The target was the energy transducer TonB from Achromobacter pestifer.

Target sequence: MAYAGQVKARIETALSTLDDTVTQRLRAAEPQAGAAQSWVARVWVDRHGTLSGLELDEQAGSAVERELRALLVGMPIGESPPEKLRLPIIMRLDWTEAPPPGNAEGTPPVVPH

Starting antibody Fv, numbered sequentially along each chain: VH: QVQLVQSGAEVKKPGSSVKVSCKASGGSVRYLQISWVRQAPGQGLEWMGWINPIFNHANYAQKFQGRVIITADESSNTAYMELNSLKSEDTAVYYCAKFAFDDDPKKSGVESITLDIWGQGTMVTVSS VL: DIVLTQTPLSLPVSLGDQASISCRSSQSLSDEYGDILMHWYLQKPGQSPKLLIYKTSNRESGVPDRFSGSGSGTDFTLKISRVEAEDLGVYFCSQYDEDQQITFGAGTKLELK

A model of the two together, with the target as the first chain:
């Protein structure tokens, strides 16, 4: 629905703006090597429209889940949820790291496995 | 280890405002969720709100909604609590405290959040 | 809001006594996974509060094993098997709920008789 898409977009925007230190920790915590940064997530939002909980599937590993919980709990969505919203909201979260700065036009792109 | 050091005691008149600071060391305030708790003389603990500095977004206790402003400033590594329209019943020690998330990754729909590191407290006296 | 009711409000003891402090919540504190989200803090005279017990029965690092927590549903207990002078102060039960609100009990003052 529209609200669930708003929640997903807000989370993915937050993930795309992580600093290098957090980005490296999330990459190192991936249980499988490669560029597959896609998680199935269960997301809770409180009645005021603030992210209150997050759970990832077992594929993500406990370290990634813990990092994302600590980062994202307290993130405002922007609108309050509909009165009858079913929680948790189940979604797929995709994370794409920005290309390195500098002379990037001549650098081969990073491709997923 | 993270430490939280608060600003000194303040004496205020009714109707004025107070802004208490909470400086972090041993870590960046950007990655600390900071809660504010007060304690009137001889009374218990009363939670006021918390902030996630990454989003500059605070959650407030309903009692304080509209009167309290909680902020964080990464450049000074400091969190702040501002309480407006002071009354004599606002006389209290004000604490900042850091969230701790459960390190054991048990699945839960409700976070297991505690306050593991506390500042030393700031006495605010509102005299009529 | 969840209300936490502590009893007794004052508990005079002799050193070496066993002490028992009760906290009753207005709502069950169990989550869907069976975690029980009651926490205990100790505030010694002239000091800031310190976390003592988290999730009903888990001792924070450095907390002696004479402290034990138990409970389920709405009824929770903190016990001290042999009170020492360093245990004197005010004990608070606490919870964090799904609307990201924290509440505290009124406190139990453990003091020498």
């Amino acid at each position: 629905m529209a609200y669930a898409g708003q929640v997903k977009a807000r989370i993915e925007t937050a993930l795309s703006t992580l600093d290098d230190t957090v980005t490296q920790r999330l990459r190192a915590a991936e249980p499988q090597a490669g560029a597959a940064q896609s998680w199935v997530a269960r997301v809770w939002v409180d009645r005021h429209g603030t992210l209150s909980g997050l759970e990832l599937d077992e594929q993500a590993g406990s370290a990634v889940e813990r990092e994302l919980r600590a980062l994202l709990v307290g993130m405002p969505i922007g609108e309050s949820p509909p009165e009858k919203l079913r929680l948790p909201i189940i979604m797929r979260l995709d994370w794409t790291e920005a290309p390195p700065p500098g002379n990037a036009e001549g650098t081969p792109p990073v491709v997923p496995h | 280890q993270v430490q939280l050091v608060q600003s000194g005691a303040e004496v205020k008149k009714p109707g004025s405002s107070v802004k208490v600071s909470c400086k972090a060391s041993g870590g960046s305030v950007r990655y600390l969720q900071i809660s504010w708790v007060r304690q009137a003389p001889g009374q218990g603990l009363e939670w006021m709100g918390w902030i996630n500095p990454i989003f500059n977004h605070a959650n407030y206790a309903q009692k304080f909604q509209g009167r309290v402003i909680i902020t964080a400033d990464e450049s000074s590594n400091t969190a702040y609590m501002e309480l407006n329209s002071l009354k004599s019943e606002d006389t209290a020690v004000y604490y900042c405290a850091k969230f701790a998330f459960d390190d054991d990754p048990k699945k839960s729909g409700v976070e297991s959040i505690t306050l593991d590191i506390w500042g030393q407290g700031t006495m605010v006296t509102v005299s009529s | 809001d969840i209300v936490l009711t502590q009893t007794p409000l004052s508990l005079p003891v002799s050193l070496g006594d066993q002490a028992s402090i009760s906290c009753r919540s207005s709502q069950s504190l169990s989550d869907e996974y069976g975690d029980i989200l009651m926490h205990w803090y100790l505030q010694k005279p002239g000091q800031s509060p310190k976390l003592l017990i988290y999730k009903t029965s888990n001792r924070e690092s450095g907390v002696p094993d004479r402290f034990s927590g138990s409970g389920s549903g709405t009824d929770f207990t903190l016990k001290i098997s042999r009170v020492e002078a360093e245990d004197l102060g005010v004990y608070f039960c606490s919870q964090y709920d799904e609307d990201q609100q924290i509440t505290f009990g009124a406190g139990t003052k453990l003091e020498l008789k």

All structures, and every verdict on whether binding rose, fell or held, were computed rather than measured.

In the first step, heavy R30K left the antibody predicted to grip TonB about as tightly as the starting design, which stayed the reference. Arg30 in CDR-H1 had only grazed target Asp19, whereas lysine formed a salt bridge with it, and heavy Lys107 added a backbone hydrogen bond to target Glu55. Exposed salt bridges compete with water, which may explain the lack of gain.

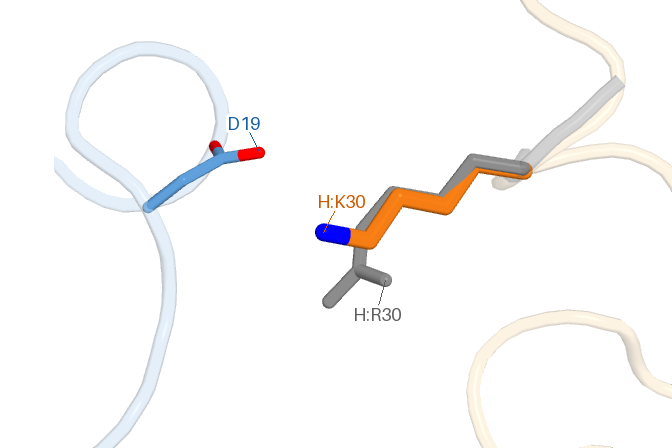
Heavy R30K beside target Asp19, with the old side chain gray, the new one orange and the target blue. The close-ups each come from a single predicted structure, whose polar contacts are dashed; only those that persist from model to model count as bonds in the text.

With heavy F101V and light Y33D in the sequence, predicted affinity was far lower, and no reliable pose emerged. Phe101 in CDR-H3 had rested on target Ala70 and Val73, while light Tyr33 in CDR-L1 had no steady contact. Valine may have been too short to cover that nonpolar patch, though the pairing left the cause open.

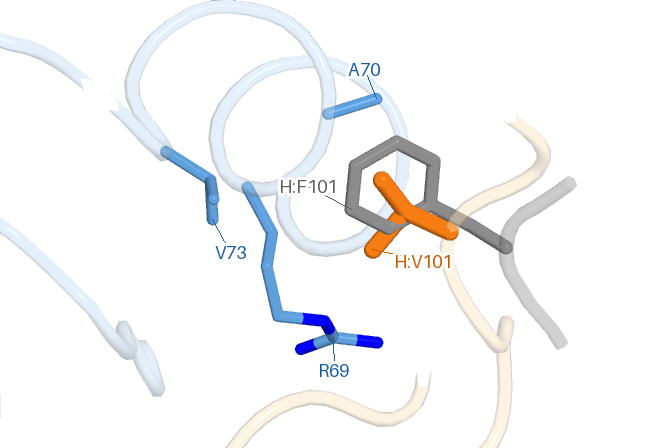
Heavy F101V with target Arg69, Ala70 and Val73.

Scoring heavy F55L with light E98L suggested much poorer binding, without a dependable placement. Phe55 in CDR-H2 had spread across target Ala14, Leu72, Met75 and Pro76, a surface leucine would probably cover less fully. Light Glu98 in CDR-L3 had merely brushed target Asp46 and Ser52, but its share of the loss was unknown.

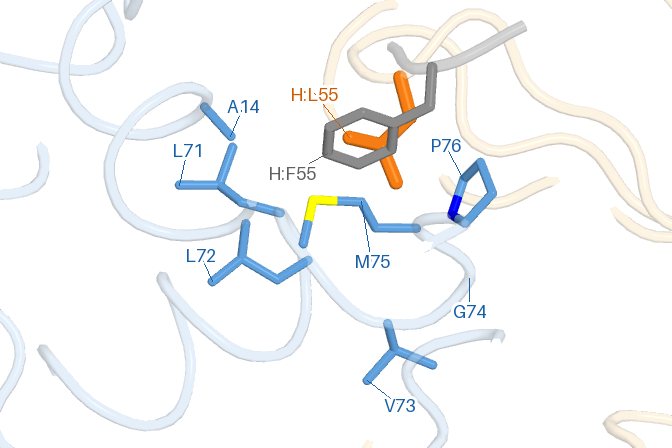
Heavy F55L with target Ala14, Leu72, Met75 and Pro76.

Once heavy Q33P and G109V were made, the predicted grip was far looser and the pose uncertain. Gln33 in CDR-H1 had hydrogen-bonded to the backbone of target Ala70, and Gly109 in CDR-H3 had just reached target Trp44. Either mutation could have disturbed the local backbone shape.

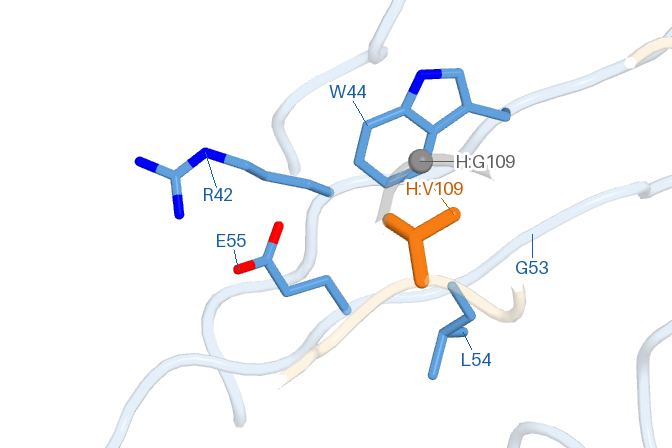
Heavy G109V near target Trp44, Leu54 and Glu55, overlaid on the earlier pose.

Heavy N52I together with light E32V sharply lowered computed affinity and left the complex poorly defined. Asn52 in CDR-H2 had hydrogen-bonded to the backbone of target Leu71 and Val73 while lying against Gly74. An isoleucine side chain cannot make such bonds, making it the likelier cause, since light Glu32 in CDR-L1 had no lasting contact.

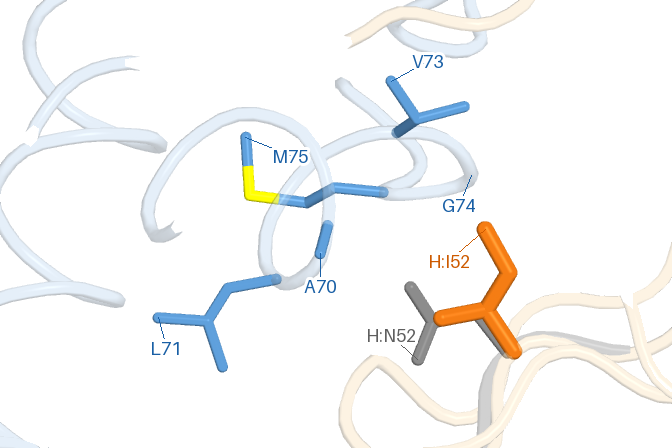
Heavy N52I near target Leu71, Val73 and Gly74, overlaid on the earlier pose.

Scoring heavy F101H alone pointed to much weaker binding, with no trustworthy pose. Histidine kept a ring where Phe101 had met target Ala70 and Val73, but a smaller, more polar one. Alongside the valine variant, this suggested that the patch needed both bulk and hydrophobicity.

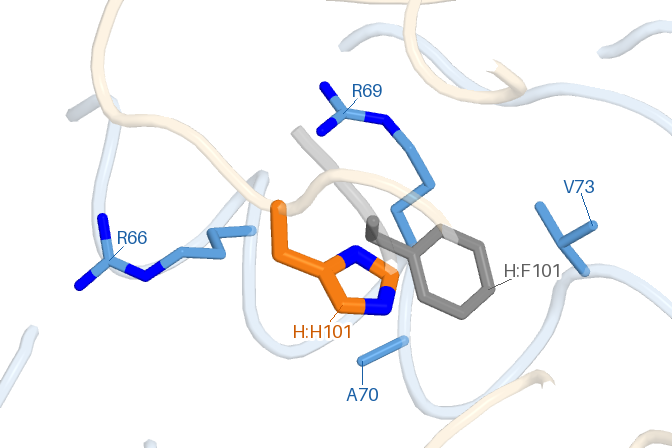
Heavy F101H with target Arg69, Ala70 and Val73.

With heavy Q33W and K107N, the antibody was expected to hold TonB far more loosely, and it could not be placed reliably. The mutations removed the Gln33 side chain that bonded to target Ala70 and the CDR-H3 lysine that formed a salt bridge with target Glu55. Tryptophan may have been too large, but the two effects were not separated.

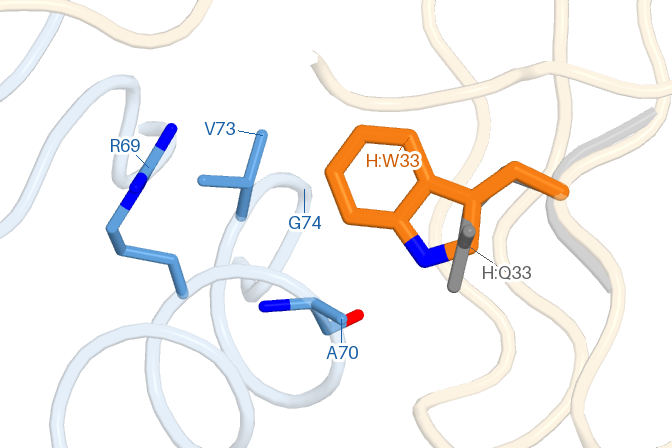
Heavy Q33W near target Ala70 and Val73, overlaid on the earlier pose.

Once heavy N52W was in the sequence, modelled affinity fell steeply and the binding mode became unclear. This mutation isolated the asparagine. A bulky indole probably could not fit against target Gly74 while reproducing the bonds to the Leu71 and Val73 backbone.

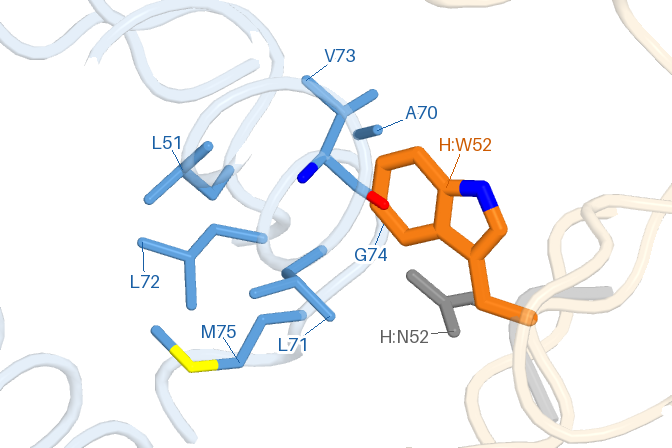
Heavy N52W near target Leu71, Val73 and Gly74, overlaid on the earlier pose.

Scoring light D99N and Q100K indicated far poorer binding and yielded no convincing complex. In CDR-L3, Asp99 had formed a salt bridge with target Arg47, and Gln100 had hydrogen-bonded to target Asp46 and the backbone of Thr50 and Leu51. Losing the acid and adding a positive charge near that arginine plausibly upset this polar network.

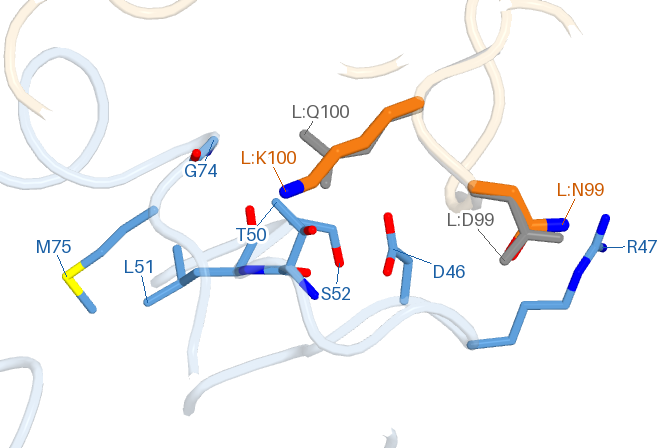
Light D99N and Q100K near target Asp46, Arg47, Thr50 and Leu51, overlaid on the earlier pose.

After heavy H57Y and light E98W, the predicted hold was much looser, with the pose unresolved. His57 in CDR-H2 had hydrogen-bonded to target Thr50 and leaned on Pro76, while light Glu98 sat at the fringe of the interface. Both replacements were larger, so either might have crowded the site.

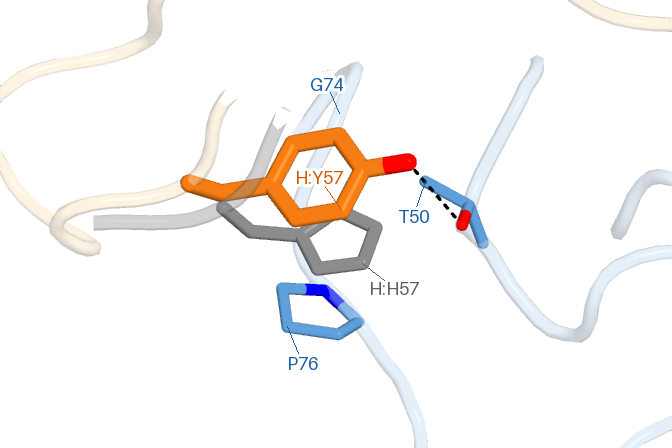
Heavy H57Y with target Thr50, Gly74 and Pro76.

With heavy K107G and E111P in place, predicted affinity was higher, and this design became the reference. The CDR-H3 salt bridges from Lys107 to target Glu55 and from Glu111 to target Arg69 both disappeared, though Pro111 still lay against Arg69 and Val73. Heavy Gly109 gained a backbone hydrogen bond with target Leu54, heavy Val110 settled on target Trp44, and light Asp99 bonded to the backbone of target Arg47. A better-seated loop apparently outweighed the lost charge pairs, although neither mutation was tested alone.

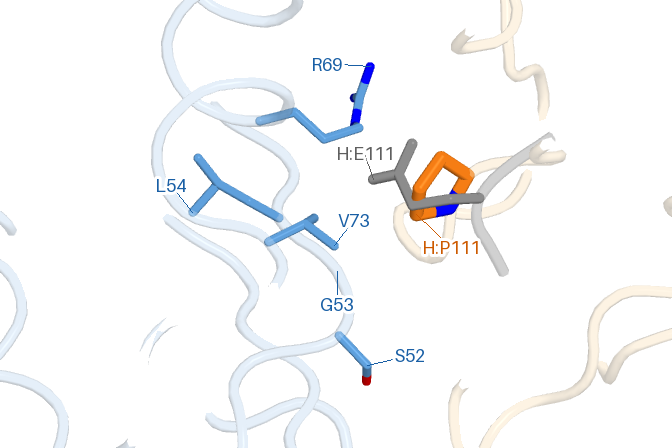
Heavy E111P with target Leu54, Arg69 and Val73.

Scoring heavy H57K with G109Y suggested a large loss of binding, and no pose was credible. Lysine replaced the ring that had met target Thr50 and Pro76, and tyrosine added bulk where the Gly109 backbone had bonded to target Leu54 and Glu55. Either could have spoiled a close fit.

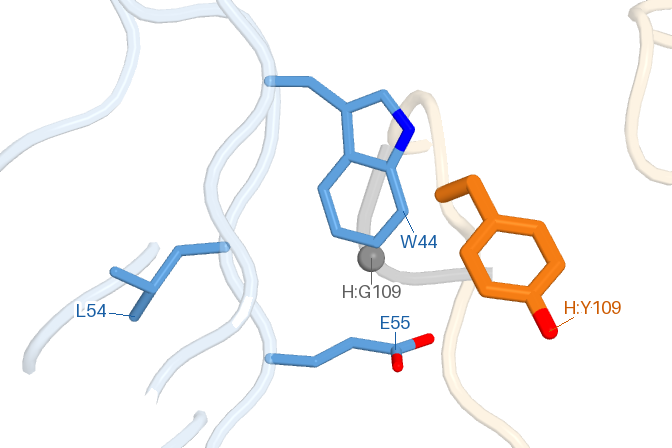
Heavy G109Y with target Trp44, Leu54 and Glu55.

Once heavy P105E and light Y33N were made, the expected grip about matched the reference, and neither was kept. Heavy position 105 in CDR-H3 had no steady contact before or after, and light Asn33 gave up only the tyrosine's faint touch on target Arg42 and Trp44. Little seemed to depend on either.

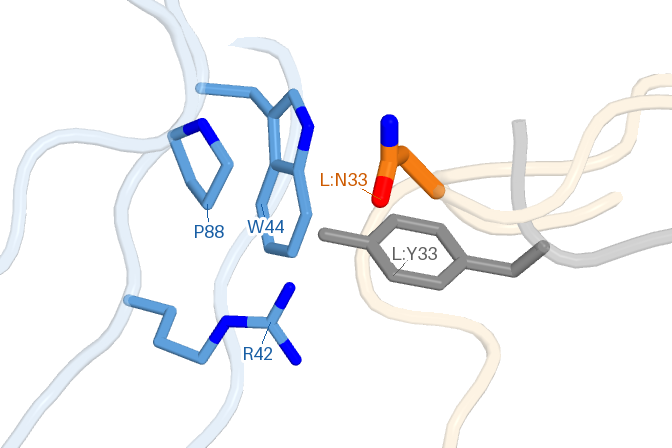
Light Y33N with target Arg42, Trp44 and Pro88.

With heavy D104P added, computed affinity rose, making this the new reference. Asp104 in CDR-H3 had made no steady contact, whereas proline packed against target Arg69, and neighboring heavy Asp103 gained a salt bridge with target Arg66. Proline restricts the backbone, so it may have held the loop with that acid facing the target helix.

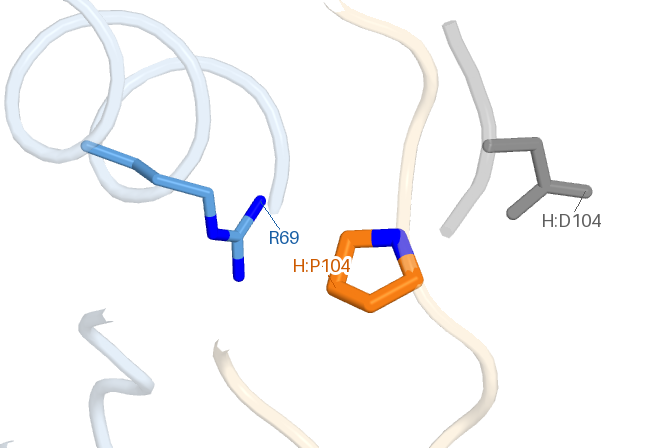
Heavy D104P beside target Arg69, with the old binder overlaid on the new pose.

Scoring heavy D103E suggested essentially unchanged binding, so the aspartate stayed. Both acids packed against target Arg66 and formed salt bridges with Arg66 and Arg69. The flexible arginines presumably accommodated the extra length.

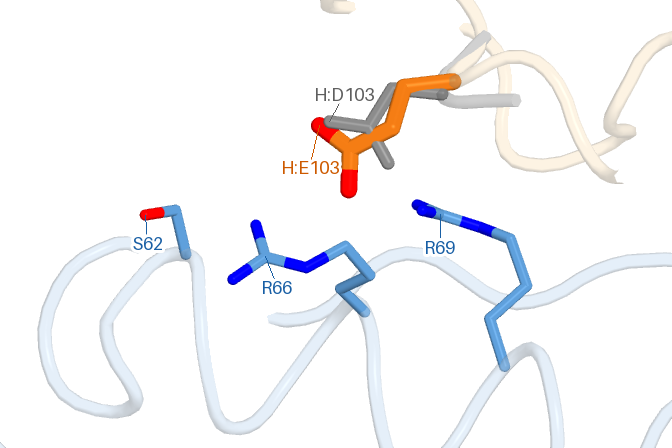
Heavy D103E with target Ser62, Arg66 and Arg69.

Once heavy Q33F and G109P were made, the antibody was predicted to grip more tightly, and both entered the reference. Phe33 traded the hydrogen bond to target Ala70 for packing on Ala70 and Val73. Pro109 gave up glycine's backbone bonds to target Leu54 and Arg69 and rested on Trp44, which heavy Val110 left. Heavy Tyr31 shifted from target Leu71 toward Asp19 and Thr21, heavy Phe55 reached target Arg10, and heavy Pro111 lost target Val73. Better nonpolar packing probably helped, but the credit could not be divided.

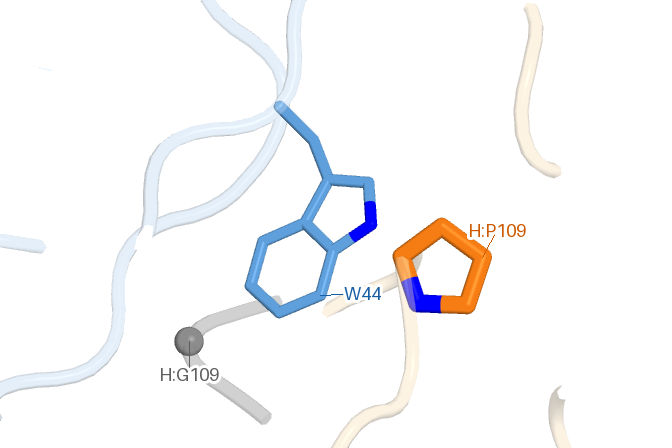
Heavy G109P beside target Trp44, with the old binder overlaid on the new pose.

With heavy N52R and I113V in the sequence, predicted affinity was lower, and the reference stood. Arg52 kept the backbone bonds to target Leu71 and Val73 and added Ala70, while heavy position 113 in CDR-H3 remained without steady contact. Heavy Tyr31 moved from target Thr21 back to Leu71, heavy Phe33 lost target Ala70, and heavy Arg30 lost the salt bridge it had by then formed with target Asp19. The long arginine may have displaced its neighbors, so hydrogen bonding alone seemed insufficient here.

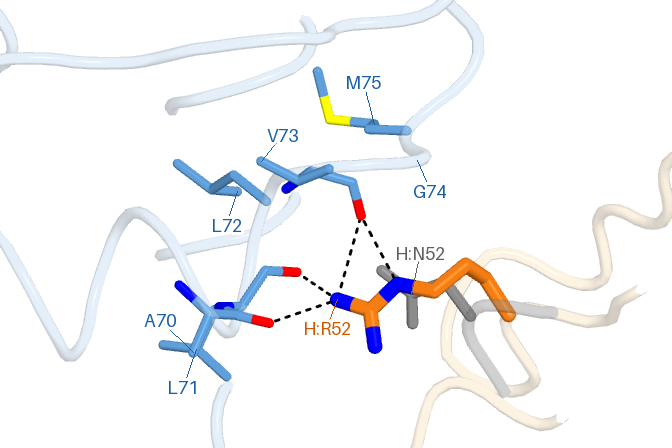
Heavy N52R with target Ala70, Leu71, Val73 and Gly74.

The best design overall carried heavy Q33F, D104P, K107G, G109P and E111P, with the light chain unchanged. It had a confidently modelled interface and was predicted to bind far better than the start.

Final sequence: VH: QVQLVQSGAEVKKPGSSVKVSCKASGGSVRYLFISWVRQAPGQGLEWMGWINPIFNHANYAQKFQGRVIITADESSNTAYMELNSLKSEDTAVYYCAKFAFDDPPKGSPVPSITLDIWGQGTMVTVSS VL: DIVLTQTPLSLPVSLGDQASISCRSSQSLSDEYGDILMHWYLQKPGQSPKLLIYKTSNRESGVPDRFSGSGSGTDFTLKISRVEAEDLGVYFCSQYDEDQQITFGAGTKLELK

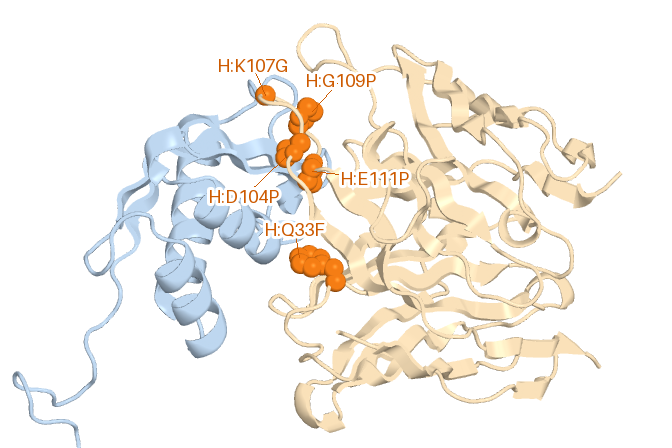
The final complex, with TonB pale blue, the antibody pale orange and the mutated side chains as orange spheres.

Overall, the predictions favored close, largely nonpolar coverage of TonB from Ala70 to Pro76. Heavy Phe101 and Phe33 covered target Ala70 and Val73, with heavy Trp50, Ile54 and Phe55 extending the patch. Heavy position 52 preferred a compact hydrogen-bond donor, asparagine, against the target backbone. Around this core, the favored design kept heavy Arg30 and Tyr31 at target Asp19, heavy His57 at target Thr50, light Asp99 at target Arg47 and light Gln100 at target Asp46. In CDR-H3, it paired an acid of either length at 103 with target Arg66 and Arg69, and placed glycine at 107 and prolines at 104, 109 and 111, even at the cost of the original salt bridges.

The clearest things to avoid, by prediction, were a smaller, polar ring at heavy 101 and bulk at heavy 52. Shrinking heavy Phe55, replacing heavy His57, altering light Asp99 and Gln100, and placing proline or tryptophan at heavy 33 or valine or tyrosine at heavy 109 also looked risky, though each appeared only in paired mutations.